The starting design is a nanobody modelled against a phosphopantetheine-binding protein from Xanthomonadaceae.

Target sequence: METTERTTLELLARELEKITDSERCPVDVSLTELGVDSINIIEMIVFCESLYGAFDPEKIEINNFTTLEGLDRQLTALTVPVVA

Starting nanobody: QVQLVESGGGLVQPGGSLRLSCAASGFTFSDFVMNWYRQVPGQGLEWVTSISPNGRTLYADSVKGRFTVSRDNPKSTVSLQMNSLKPEDTGVYYCMALDFSDTLIFHWGQGTQVTVSS

Backbone model:
């Protein structure tokens, strides 16, 4: 049972593991290196809306060097936390 | 120059159906994930559905079982069949092509209005 709130970064990593069918997704390795493809990007964006709240997807930057840590920082800066 | 042009919107009664179409040009259509988003008044931009180059589809829970996305690669067209329409489906529907070669870029159409009202 989850007894404490996990960080947004931890939840993002867990979801990416499901999306990519991977045992572990390091948070400091690029999404491209983790094998994230275009449809996985859509799956991630949809999950991020549920995790961070609504945002304009054009305001995030994802490139060949973007990591989960980098994505988490961007989304945290763009969104109002769901239930403070 | 990427161009996406939506069509097929209109006014329909609850329970009715519409078929949206998106004609694409300026890129190799068969290589891209194609997407439908909608702008619902008061709720911001909402993802509706996506279809991958090889035909894998994803749907928002709110539309599963009612909406069907399809693509015709030779005609560079993505379509959205919308059945059992509800007032909450009212909005501007946008076609979007996801470009992820170096940096993620979203190519948007100008939108087509769908209104579900008595």
């Amino acid at each position: 049972m989850e007894t404490t709130e996990r960080t947004t970064l931890e939840l993002l990593a867990r979801e990416l593991e499901k999306i990519t069918d991977s045992e572990r997704c390091p948070v400091d390795v690029s999404l491209t290196e983790l094998g994230v493809d275009s449809i996985n990007i859509i799956e991630m964006i949809v999950f991020c809306e549920s995790l961070y709240g609504a945002f304009d997807p054009e305001k995030i930057e994802i490139n060949n060097f973007t990591t989960l840590e980098g994505l988490d920082r961007q989304l945290t800066a763009l969104t109002v936390p769901v239930v403070a | 120059q990427v161009q996406l042009v939506e069509s097929g919107g209109g006014l329909v009664q609850p329970g009715g159906s519409l078929r949206l179409s998106c004609a694409a040009s300026g890129f190799t259509f068969s290589d891209f994930v194609m997407n439908w988003y909608r702008q619902v008044p008061g709720q911001g931009l909402e993802w509706v559905t996506s279809i991958s180059p090889n035909g894998r589809t994803l749907y928002a829970d709110s539309v599963k079982g009612r909406f069907t996305v399809s693509r015709d690669n030779p005609k560079s067209t993505v379509s959205l069949q919308m059945n059992s329409l509800k007032p909450e489906d009212t909005g501007v529907y946008y076609c979007m092509a996801l470009d992820f070669s170096d940096t993620l870029i979203f190519h948007w159409g100008q939108g087509t209005q769908v209104t579900v009202s008595s």

Residues are numbered sequentially along each chain, without an antibody numbering scheme. All structures and binding effects here are model predictions, not experimental findings.

The nanobody's Val33, Asn35, Trp47, Ser52 and Leu58 cover the target helix carrying Ile39, Ile42 and Val46, while its Arg56 forms a salt bridge with target Glu43. The CDR3 loop lays Leu98, Phe100, Leu104 and Phe106 across a largely hydrophobic patch including target Ile41, Ile45, Pro57 and Ile62, and makes backbone hydrogen bonds to target Ile62 and Asn64. This design is the first lead, and each candidate substitutes nanobody residues in the current lead.

## Candidate 1

Problem: What follows from changing asparagine 35 to lysine and serine 50 to methionine?

Solution: Predicted binding is much weaker, with no reliable pose. In the lead, Asn35 rests against target Ile42, and Ser50 grazes target Ile39 and Ile42. Longer side chains may not fit here, and lysine could bury a charge.

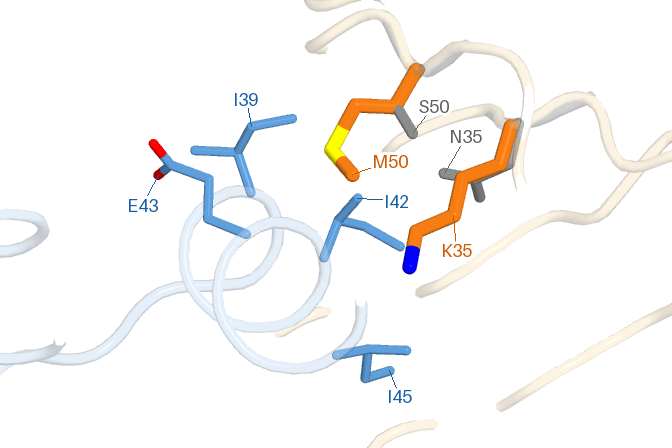
Lys35 and Met50 are overlaid on the lead's pose near target Ile39 and Ile42, with old side chains gray, new ones orange and target residues blue. Each close-up shows one of several predicted models, with close polar atoms joined by dashes; the description keeps to bonds found in a majority of the models.

## Candidate 2

Problem: How do serine 50 to phenylalanine, leucine 98 to histidine and serine 101 to asparagine fare?

Solution: They are predicted to be very damaging, and the model cannot place the nanobody confidently. Leu98 sits against target Ser38, Ile41 and Ile42, a mostly oily site that may disfavor a polar ring. Ser50 and Ser101 make only glancing contacts.

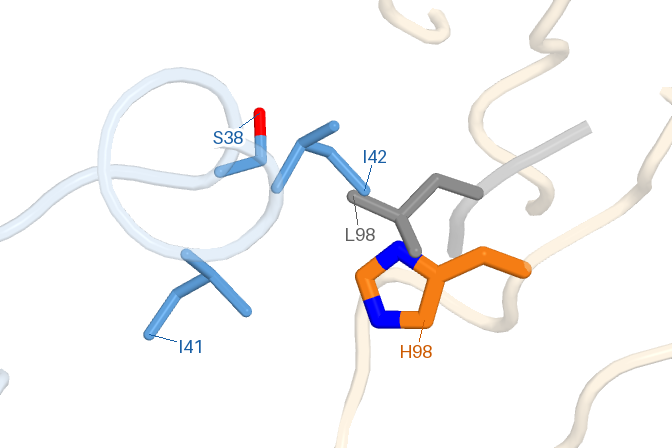
Leucine 98 to histidine is shown beside target Ser38, Ile41 and Ile42.

## Candidate 3

Problem: What about valine 33 to leucine, serine 50 to aspartate and arginine 56 to glutamine?

Solution: Predicted affinity is far lower, and the pose becomes uncertain. Neutral glutamine cannot reproduce Arg56's salt bridge with target Glu43. Aspartate brings charge near hydrophobic side chains, and leucine may crowd Val33's place against target Ser38 and Ile39.

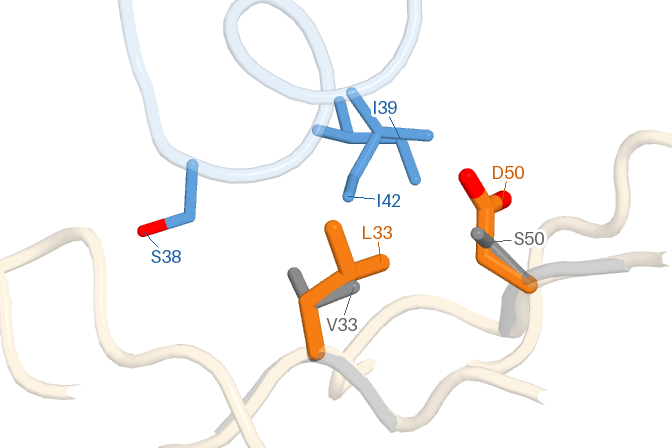
Leu33 and Asp50 are laid onto the lead's pose by target Ser38, Ile39 and Ile42.

## Candidate 4

Problem: What happens with asparagine 35 to tryptophan, serine 50 to asparagine and leucine 104 to tyrosine?

Solution: Predicted binding is much weaker, without a dependable arrangement. Large rings replace both Asn35, which meets target Ile42, and Leu104, which nestles against target Ile41 and Ile62. Crowding is plausible at either site.

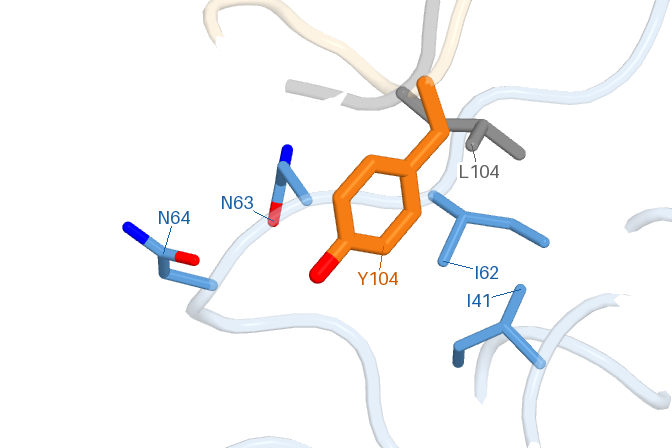
Leucine 104 to tyrosine appears with target Ile41 and Ile62.

## Candidate 5

Problem: What is the effect of threonine 57 to methionine and threonine 103 to arginine?

Solution: The pair is predicted to be advantageous and becomes the current lead. Position 57 makes no lasting target contact before or after, and Arg103 leans on target Asn63 as threonine did. Nanobody Trp108 stops packing against target Glu58. These contacts do not explain the gain.

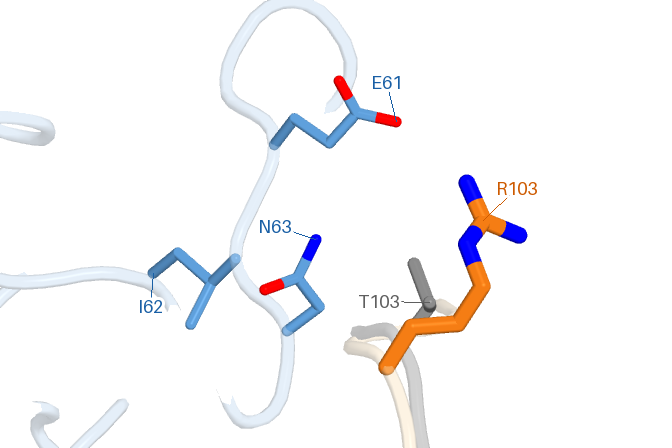
Threonine 103 to arginine is drawn near target Glu61, Ile62 and Asn63.

## Candidate 6

Problem: How does the lead respond to arginine 103 to valine and leucine 104 to isoleucine?

Solution: Predicted affinity is lower, so the lead stands. Val103 still touches target Asn63, and Ile104 keeps both the packing on target Ile41 and Ile62 and the backbone bond. However, nanobody Phe100 loses target Ile62, suggesting that branching close to the backbone disturbs the loop's fit.

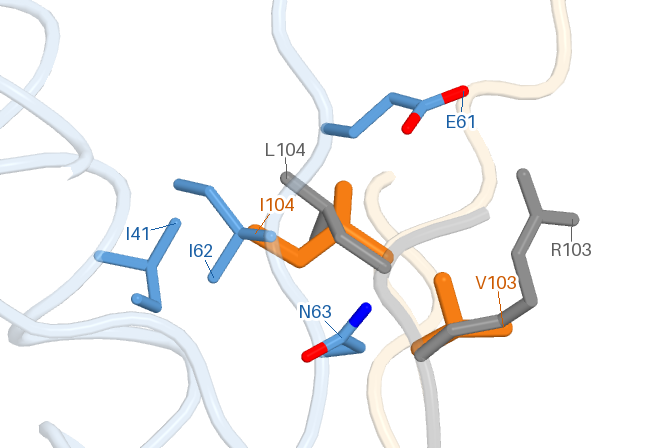
Val103 and Ile104 are shown with target Ile41, Ile62 and Asn63.

## Candidate 7

Problem: What comes of valine 33 to tryptophan, leucine 98 to tyrosine and arginine 103 to tyrosine?

Solution: The set is predicted to be severely damaging, leaving no trustworthy pose. Val33 and Leu98 both lie against the target helix around Ser38, where two added rings may be too bulky. Replacing Arg103 beside target Asn63 could also contribute.

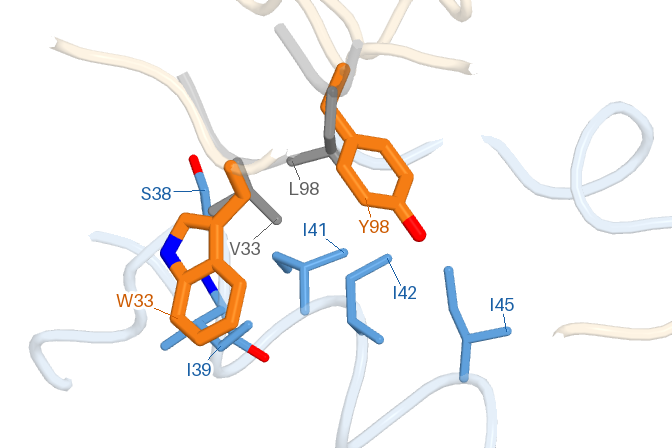
Trp33 and Tyr98 are superimposed on the lead's pose near target Ser38, Ile39 and Ile42.

## Candidate 8

Problem: How do serine 101 to glycine, aspartate 102 to glutamate and phenylalanine 106 to isoleucine perform?

Solution: Predicted binding is stronger, making this the current lead. Gly101 still skims target Asn64, and Glu102 retains the backbone bond to it. Ile106 keeps target Pro57 and Glu58 but gives up Ile45, while nanobody Trp47 loses target Ile42.

Nanobody Asp99 and the Phe100 backbone gain hydrogen bonds to target Ser38, and Phe100 reaches target Val36. The loop may be seating better, though no single substitution can be credited.

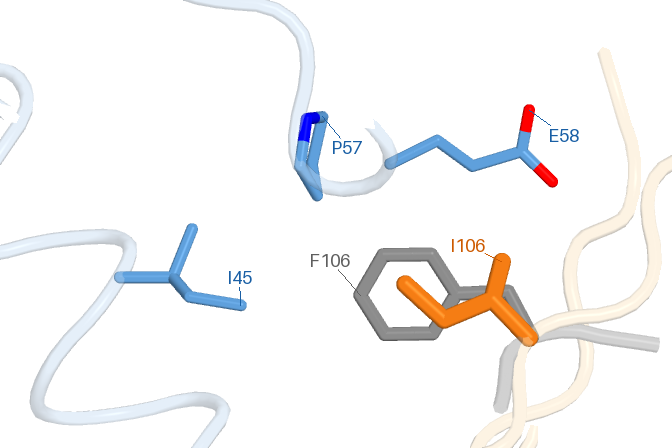
Phenylalanine 106 to isoleucine appears beside target Ile45, Pro57 and Glu58.

## Candidate 9

Problem: What do leucine 58 to lysine, arginine 103 to isoleucine and isoleucine 106 to histidine do?

Solution: Predicted affinity falls sharply, and placement is unreliable. Leu58 lies against target Ile39 and Glu43. Lysine might pair with the glutamate but could cover the isoleucine less well. The contacts of Arg103 with target Asn63 and Ile106 with target Pro57 are also at stake.

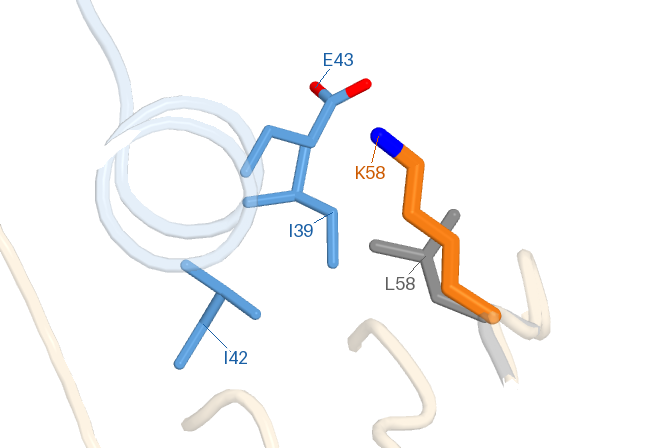
Leucine 58 to lysine is overlaid on the lead's pose by target Ile39 and Glu43.

## Candidate 10

Problem: What results from serine 52 to glycine, leucine 58 to threonine and leucine 104 to isoleucine?

Solution: Predicted binding is far weaker, with no convincing pose. Ser52 and Leu58 both touch target Ile39, so shrinking them may leave it exposed. Leu104, against target Ile62, is altered too.

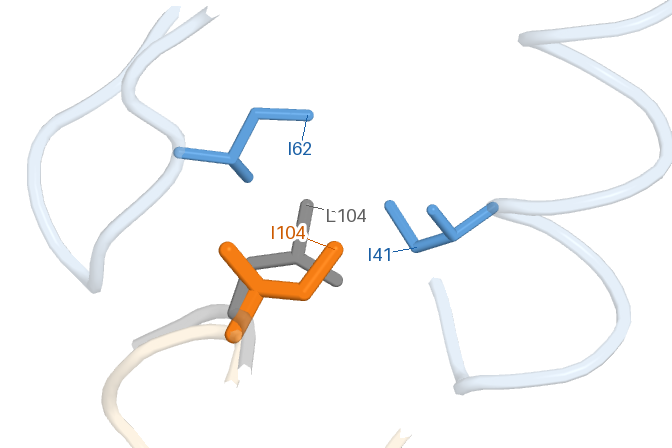
Leucine 104 to isoleucine is laid onto the lead's pose near target Ile41 and Ile62.

## Candidate 11

Problem: What about valine 33 to phenylalanine, arginine 56 to proline and isoleucine 106 to threonine?

Solution: These are predicted to be very damaging, and the docking is uncertain. Proline removes the charge that pairs with target Glu43. Phenylalanine may overfill Val33's space against the target helix, and threonine offers target Pro57 less hydrophobic surface.

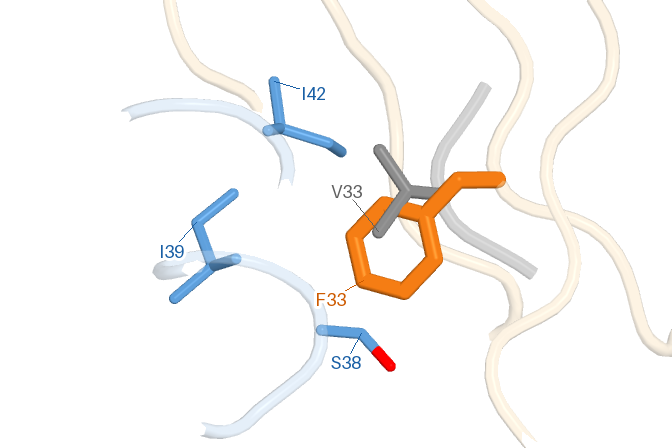
Valine 33 to phenylalanine is drawn with target Ser38, Ile39 and Ile42.

## Candidate 12

Problem: How do serine 50 to arginine, leucine 58 to lysine and phenylalanine 100 to leucine fare?

Solution: Predicted affinity is much lower, and no clear pose emerges. Phe100 spans target Val36, Ser38, Ile41, Ile62 and Asn63, a reach leucine probably cannot match. The other substitutions put positive charges near hydrophobic target Ile39.

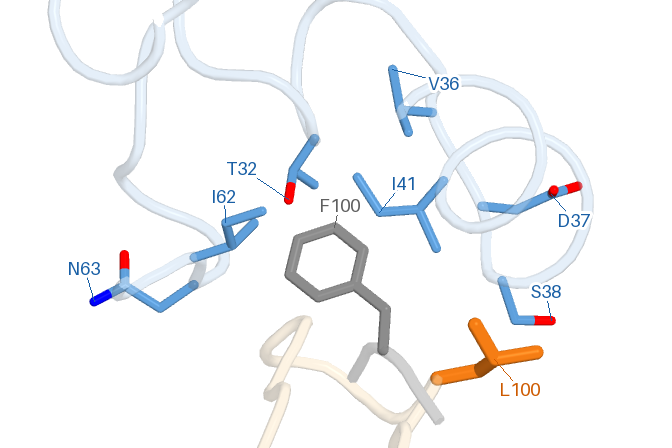
Phenylalanine 100 to leucine is shown among target Val36, Ser38, Ile41, Ile62 and Asn63.

## Candidate 13

Problem: What follows from leucine 98 to tyrosine and isoleucine 106 to phenylalanine?

Solution: Predicted binding is weaker, and the lead is unchanged. Tyr98 keeps leucine's packing and adds hydrogen bonds to the backbone of target Ser38 and Ile42. Phe106 recovers target Ile45 and nanobody Trp47 regains target Ile42, but nanobody Phe100 loses target Val36. The added contacts may come at the expense of the loop's seating.

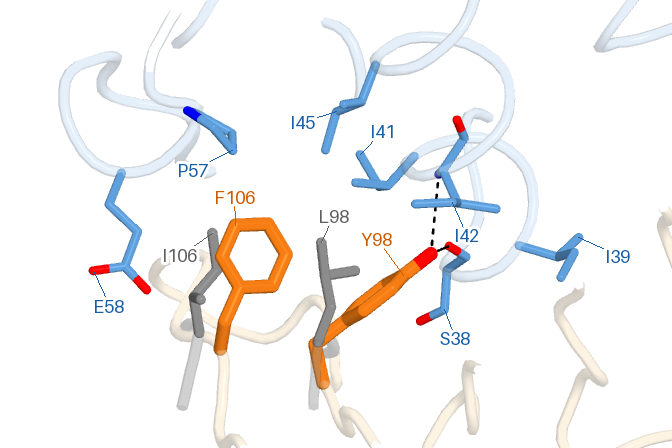
Tyr98 and Phe106 appear with target Ser38, Ile42, Ile45 and Pro57.

## Candidate 14

Problem: What happens with phenylalanine 100 to leucine, arginine 103 to tyrosine and leucine 104 to asparagine?

Solution: The combination is predicted to be severely damaging and yields no credible pose. Phe100 and Leu104 both cover target Ile62, so a smaller residue and a polar one probably erode that hydrophobic cluster. Arg103 changes too, so the cause cannot be isolated.

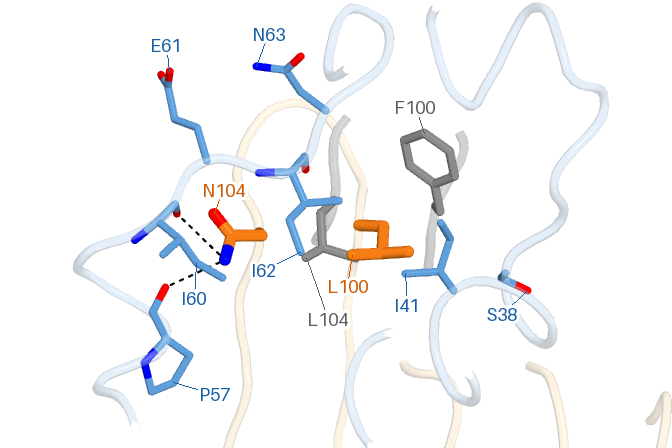
Leu100 and Asn104 are drawn near target Ile41, Ile62 and Asn63.

## Candidate 15

Problem: What is the effect of proline 53 to glycine, aspartate 99 to leucine and glutamate 102 to aspartate?

Solution: Predicted affinity is higher, and this becomes the current lead. Position 53 still has no steady target contact, and Asp102 preserves the backbone bond to target Asn64. Leu99 only brushes target Ser38, giving up aspartate's hydrogen bond. Nanobody Trp47 regains target Ile42, while Trp108 loses packing on target Glu58. The contacts offer no clear explanation.

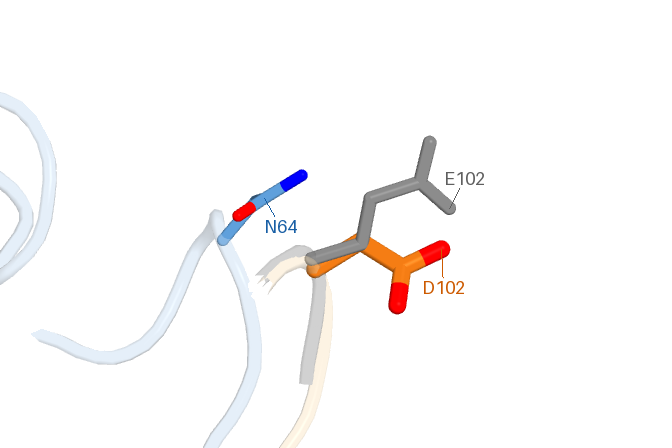
Glutamate 102 to aspartate is shown beside target Asn64.

## Candidate 16

Problem: What comes of serine 52 to aspartate, glycine 101 to tyrosine and leucine 104 to asparagine?

Solution: Predicted binding is much weaker. Asp52 still meets target Ile39, now joined by nanobody Arg56, and Tyr101 only grazes target Asn64. Asn104 keeps its contacts with target Ile62 and adds a hydrogen bond to that residue's backbone, but loses target Ile41. Lost hydrophobic packing and a charge beside Ile39 may outweigh the new bond.

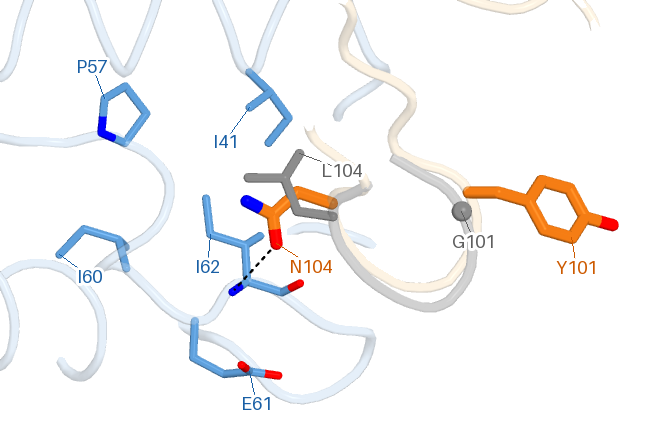
Tyr101 and Asn104 appear with target Ile41, Glu61 and Ile62.

## Candidate 17

Problem: How do asparagine 35 to tyrosine and serine 50 to valine perform?

Solution: They are predicted to be very damaging, and the nanobody has no well-defined placement. Both enlarge residues facing target Ile42, again suggesting limited room.

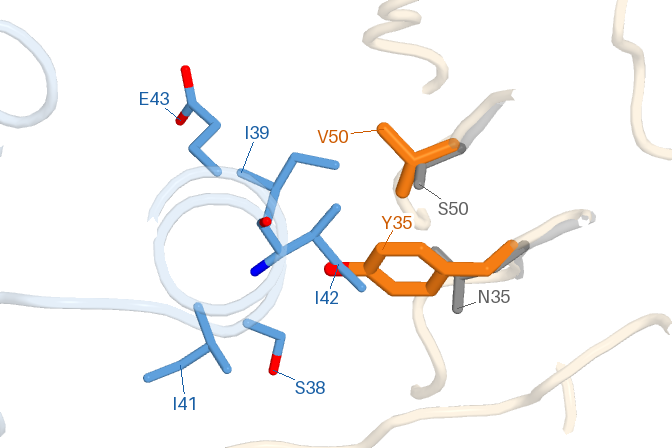
Tyr35 and Val50 are overlaid on the lead's pose near target Ile39 and Ile42.

## What the target wants

Candidate 15 is the best design overall, with a confidently modelled interface and much stronger predicted binding than the start. It carries forward Gly53, Met57, Leu99, Gly101, Arg103 and Ile106.

Final sequence: QVQLVESGGGLVQPGGSLRLSCAASGFTFSDFVMNWYRQVPGQGLEWVTSISGNGRMLYADSVKGRFTVSRDNPKSTVSLQMNSLKPEDTGVYYCMALLFGDRLIIHWGQGTQVTVSS

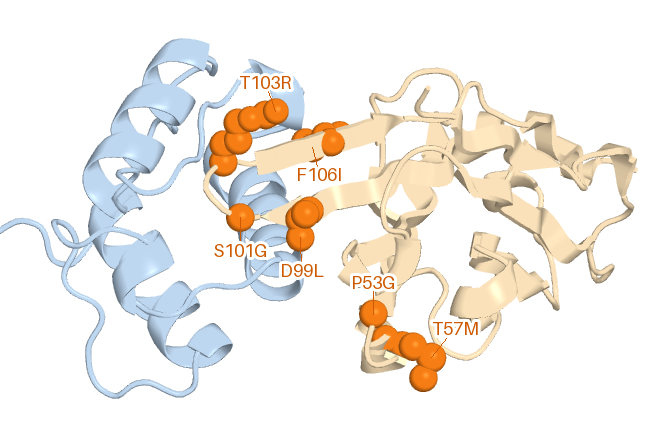
The final complex shows the target in pale blue and the nanobody in pale orange, with side chains that differ from the start as orange spheres.

Because substitutions came in groups, preferences at single positions are inferences. The predictions favor hydrophobic CDR3 residues: Leu98 on target Ile41 and Ile42, aromatic Phe100 between target Val36 and Ile62, Leu104 on target Ile41 and Ile62, and Ile106 on target Pro57. Backbone bonds from nanobody positions 100, 102 and 104 hold target Ser38, Asn64 and Ile62, with Arg103 alongside target Asn63.

Around target Ile39 and Ile42, the predictions favor compact Val33, Asn35, Ser50 and Ser52, flanked by hydrophobic Trp47 and Leu58, with positively charged Arg56 for target Glu43. They disfavor added bulk or charge against these isoleucines, removal of the salt bridge, and trading hydrophobic packing for extra hydrogen bonds.